Scientist: The binder covers a greasy helix face and the neighbouring strand and loop of a putative NatB acetyltransferase of the GNAT family from Medicago truncatula.

The target is MISPGVVVRDATPVDLFKILVDAVLPDVDTQSLVNGKLLQVATDDLLGIIFGYIVFDVGELKHNGYGHITSLFVNPIFRRKGHATRLVTMAQMDLEKQGAAYISVLVPKTNTDALLFFEKMGYEKEVVKGNNINGNDDANVIMMKKLKGKQMHSAETEGNPKGT

The starting nanobody, numbered sequentially, is QVQLQESGGGLVQSGGSLRLSCAASRNILSLDAYGWYRQAPGNQRELVASIALDDGTNYVDSVKGRFTISRDIAENTVYLQMNSLNPEDTAVYYCKGALLRGKRVFAYWGKGTQVTVSS

How do they meet?

Colleague: All structures and outcomes here are model predictions, plausible but untested. The binder's CDR1 and CDR2 lie against the target helix around F17. In CDR3, L100 and V105 reach target L16, the backbone pairs with target G36 and K37, and K103 and R104 form salt bridges to target D10 and D57.

Scientist: What do the binder mutations D32->G and Y34->V do?

Colleague: The design ranks lower than the start, so neither is kept. D32 rests against target P13 and Y34 grazes target V21, while their smaller replacements make no lasting contact. Binder Y37 also loses its hydrogen bond to the V21 backbone.

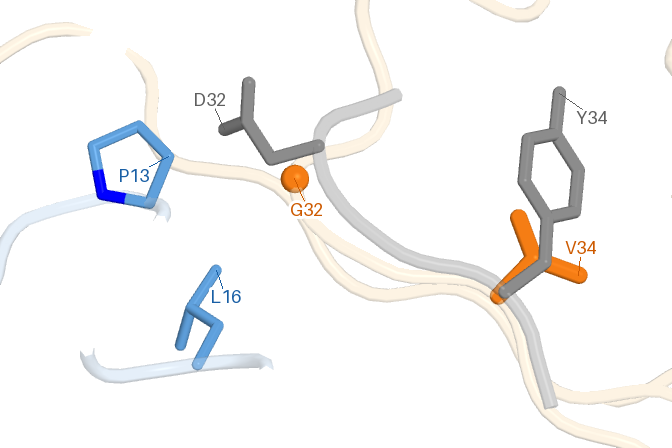
D32->G and Y34->V near target P13 and L16, with old side chains gray, new ones orange and target residues blue. Dashes in these pictures mark polar contacts in a single prediction; the discussion ignores those that don't recur across predictions.

Scientist: And D32->R, Y34->K, L100->I and V105->W?

Colleague: Predicted affinity is far lower, and the model cannot place the binder reliably. V105 normally nestles against target L16 and L39, where tryptophan may not fit, but any of these mutations could contribute.

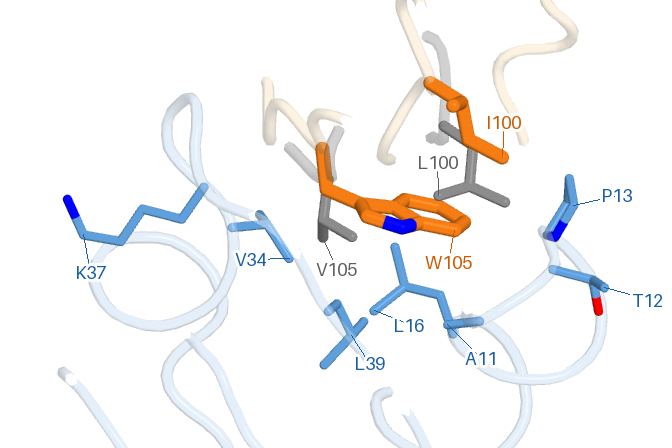
V105->W and L100->I among target P13, L16, V34 and L39.

Scientist: What about I51->K, L100->Y, R104->Q and V105->F?

Colleague: The calculation strongly disfavors them, leaving no dependable structure. Glutamine cannot reproduce R104's salt bridge to target D57, and aromatic rings at 100 and 105 might crowd target L16. The start remains the best design so far.

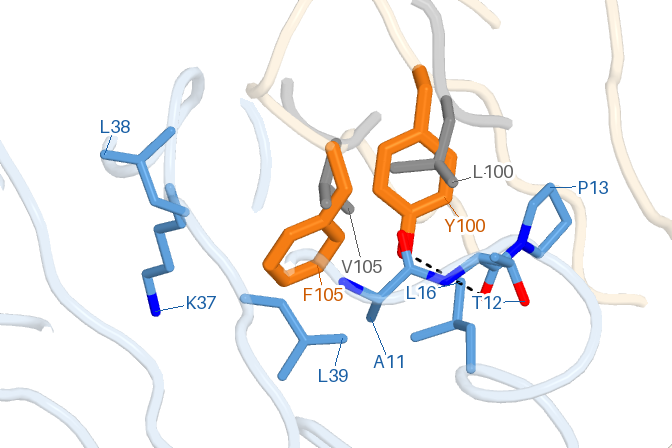
V105->F and L100->Y beside target P13, L16 and L39.

Scientist: How does L99->Y with K103->R fare?

Colleague: It ranks about level with the start and is not adopted. Binder position 99 only skims target L16 either way. R103 keeps the salt bridge to target D10 and reaches D94 and L38, but hydrogen bonds to target D22 and Q31 disappear elsewhere, perhaps cancelling the gain.

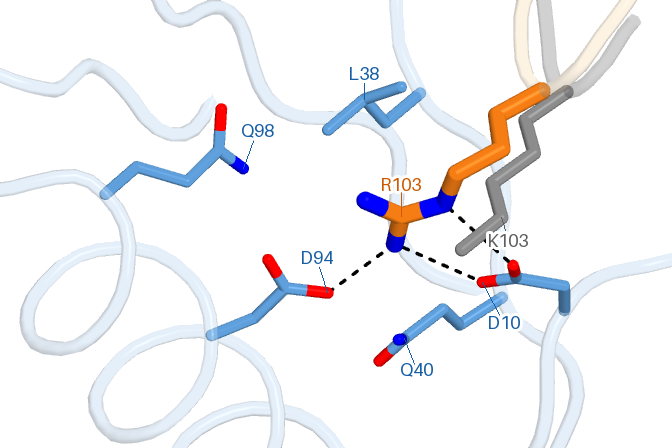
K103->R with target D10, L38 and D94.

Scientist: What happens with A33->V, G56->T, N58->Y and A107->Q?

Colleague: This design is predicted to bind better and becomes the best design so far. On the target helix, V33 trades V21 for L16 and L20 while keeping F17, T56 settles against F17, and Y58 covers V21 in place of asparagine's hydrogen bond to D22. Q107 retains the backbone bond to target N35, though not to Q31. Fuller coverage of the hydrophobic helix is a plausible reason, but no mutation is isolated.

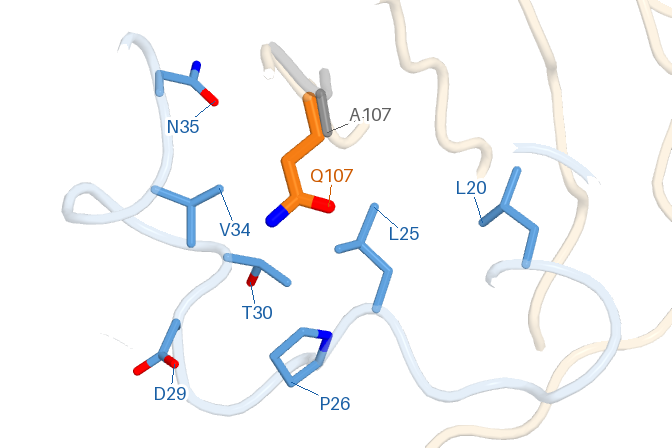
A107->Q near target P26, V34 and N35.

Scientist: Building on that, what about T56->L and G102->D?

Colleague: Predicted affinity is higher, and both carry forward. L56 lies against target F17 as threonine does, and its wholly nonpolar side chain may suit the ring better. Position 102 has no steady contact before or after. Elsewhere, binder L100 gains target L39 and binder V105 gains target V34.

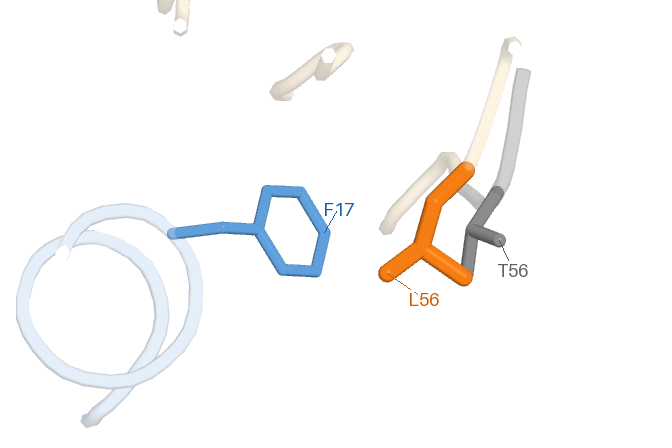
T56->L beside target F17.

Scientist: And V33->I, Y58->S, L99->F and F106->T?

Colleague: The design ranks far below the best design so far. I33 loses target L20, S58 hardly reaches target V21, and T106 gives up phenylalanine's close fit against target N35 and G36. Position 99 stays peripheral. Removing those aromatic rings probably leaves too little surface covered.

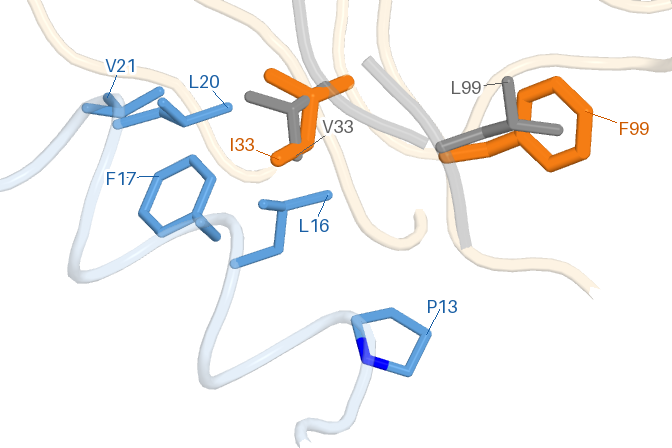
V33->I and L99->F by target L16, F17, L20 and V21.

Scientist: What do K103->N and V105->T do?

Colleague: Predicted affinity is much lower. N103 hydrogen-bonds to target D10, but the salt bridge and the backbone bond to target L39 are gone. T105 keeps the strand pairing and adds hydrogen bonds to the target backbone at V34 and K37, yet loses its nonpolar contact with V34. The new bonds seem a poor exchange for charge pairing and hydrophobic burial.

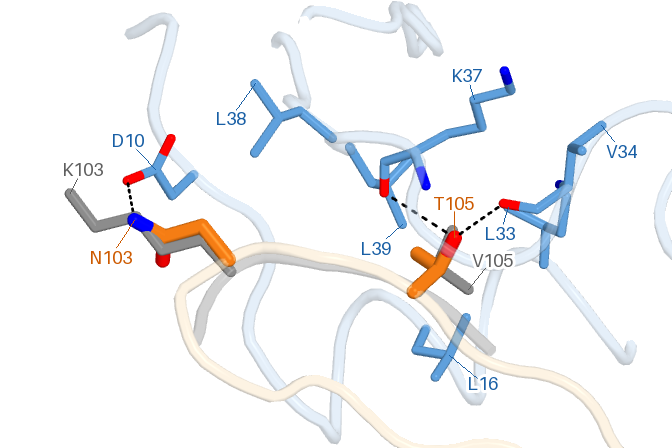
V105->T and K103->N with target D10, V34, K37 and L39.

Scientist: How about L99->F with L100->I?

Colleague: The calculation favors this pair, making it the best design so far. F99 still only brushes target L16. I100 keeps target A11, T12 and L16 but lets go of P13 and L39, so the local contacts don't explain the gain. The loop may sit better overall, since binder V105 regains target L16 and binder Q107 adds hydrogen bonds to target S32 and the P26 backbone.

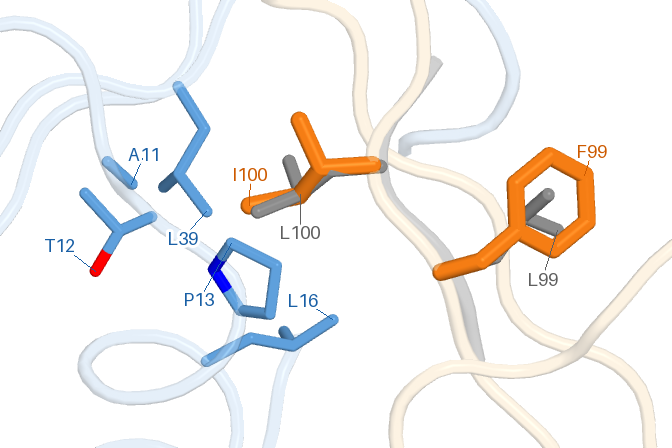
L100->I and L99->F near target A11, T12, P13 and L16.

Scientist: What about I100->F and K103->E?

Colleague: That design is predicted to bind far worse, with no trustworthy placement. Glutamate would put a negative charge where lysine pairs with target D10, and phenylalanine may overfill isoleucine's spot beside target A11, T12 and L16.

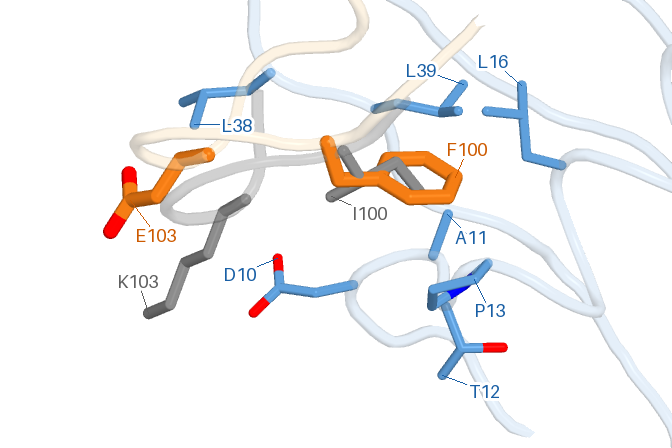
I100->F and K103->E, overlaid on the earlier design's pose, with target D10, A11, T12 and L16.

Scientist: And F99->R with I100->T?

Colleague: It ranks much lower. R99 remains at the fringe of target L16, while T100 keeps L16 but loses A11 and T12. Binder V105 comes off target L16, and Q107's bonds to target P26 and S32 vanish. Threonine may be too small and polar here, though arginine could share the blame.

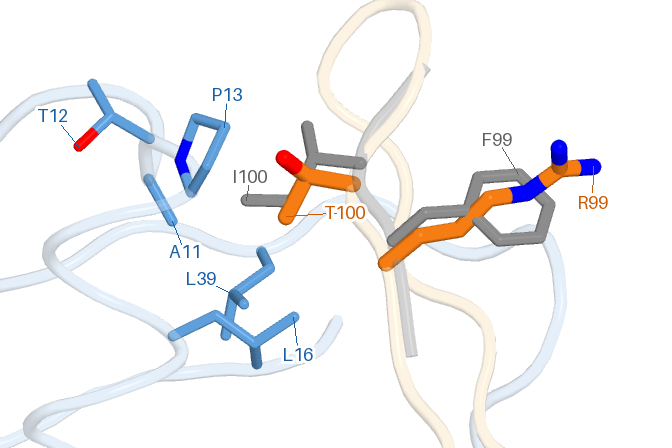
I100->T and F99->R near target A11, T12 and L16.

Scientist: What comes of F99->I and F106->L?

Colleague: Predicted affinity is lower. Position 99 again just grazes target L16. L106 keeps target G36 but loses N35, and binder V105 and Q107 both slip off target V34. A flat ring probably covers this stretch of backbone better than leucine.

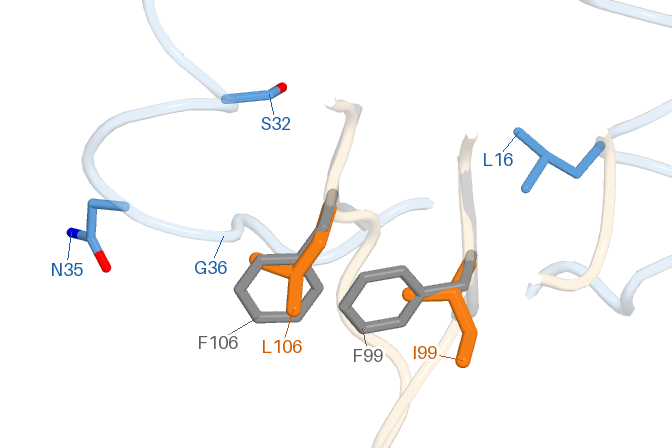
F106->L and F99->I with target L16, N35 and G36.

Scientist: How do I100->F, R104->S, Q107->H and Y108->H fare?

Colleague: They are heavily disfavored by the calculation, and the binder's position is uncertain. Serine cannot supply R104's salt bridge to target D57, and histidine may not match Q107's bonds to target P26 and S32. Y108 has only a glancing contact with target N35 to lose. The individual effects can't be separated.

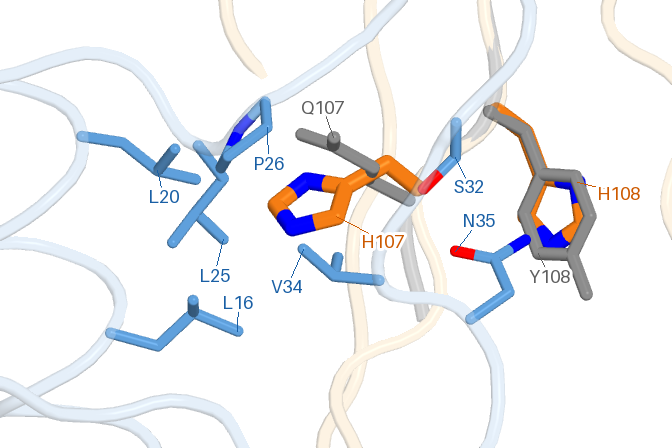
Q107->H and Y108->H, overlaid on the earlier design's pose, near target P26, S32, V34 and N35.

Scientist: What about K103->R with Y108->W?

Colleague: The design is predicted to bind worse. R103 again bridges target D10 and D94 and touches L38, but loses lysine's backbone bond to L39. W108 merely skims target N35, like tyrosine, while binder R104 loses target L38 and Q107 loses target S32. Neither design with R103 improves, so the extra salt bridge seems no guarantee of a gain.

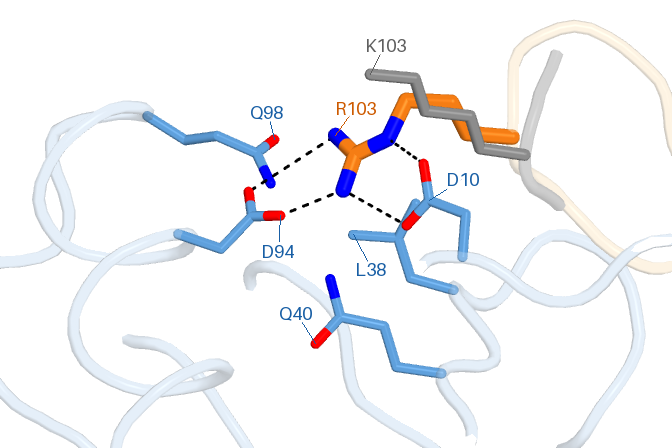
K103->R beside target D10, L38 and D94.

Scientist: And L53->I with Q107->Y?

Colleague: It ranks far lower. Binder position 53 makes no steady contact with either residue. Y107 hydrogen-bonds to the target backbone at P26, D27 and Q31, but drops S32. Binder V105 loses target L16 and V34, and W109 loses its bond to target D27. The ring may win local contacts at the expense of how the rest of CDR3 sits.

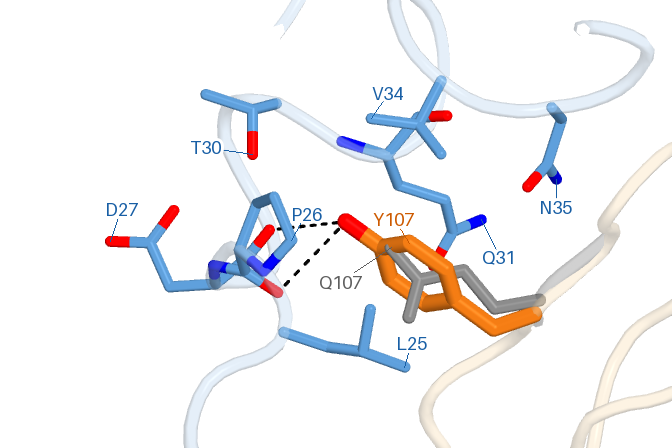
Q107->Y among target P26, D27, Q31 and V34.

Scientist: Which design is best overall?

Colleague: The one combining A33->V, G56->L, N58->Y, L99->F, L100->I, G102->D and A107->Q. It ranks far above the start, with a confidently modelled interface.

Its sequence is QVQLQESGGGLVQSGGSLRLSCAASRNILSLDVYGWYRQAPGNQRELVASIALDDLTYYVDSVKGRFTISRDIAENTVYLQMNSLNPEDTAVYYCKGAFIRDKRVFQYWGKGTQVTVSS

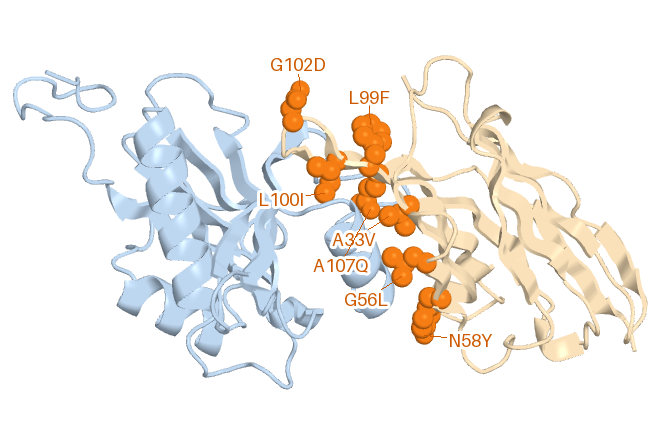
The final complex, with the target pale blue, the binder pale orange and side chains that differ from the start as orange spheres.

Scientist: So what does this target want from a binder?

Colleague: The predictions favor hydrophobic cover for the target helix from L16 to V21, supplied by binder V33, L56 and Y58. In CDR3 they favor aliphatic side chains at 100 and 105, an aromatic ring at 106, and backbone pairing with target G36, K37 and L39. Binder K103 and R104 provide positive charge for target D10 and D57, and Q107 hydrogen-bonds to the target loop at P26 and S32.

They disfavor designs with aromatic rings or threonine at 100 or 105, no positive charge at 103 or 104, smaller residues at 106, or rings at 107. Because the mutations come in groups, these preferences are inferences, and a new contact is best judged by what happens to the rest of the interface.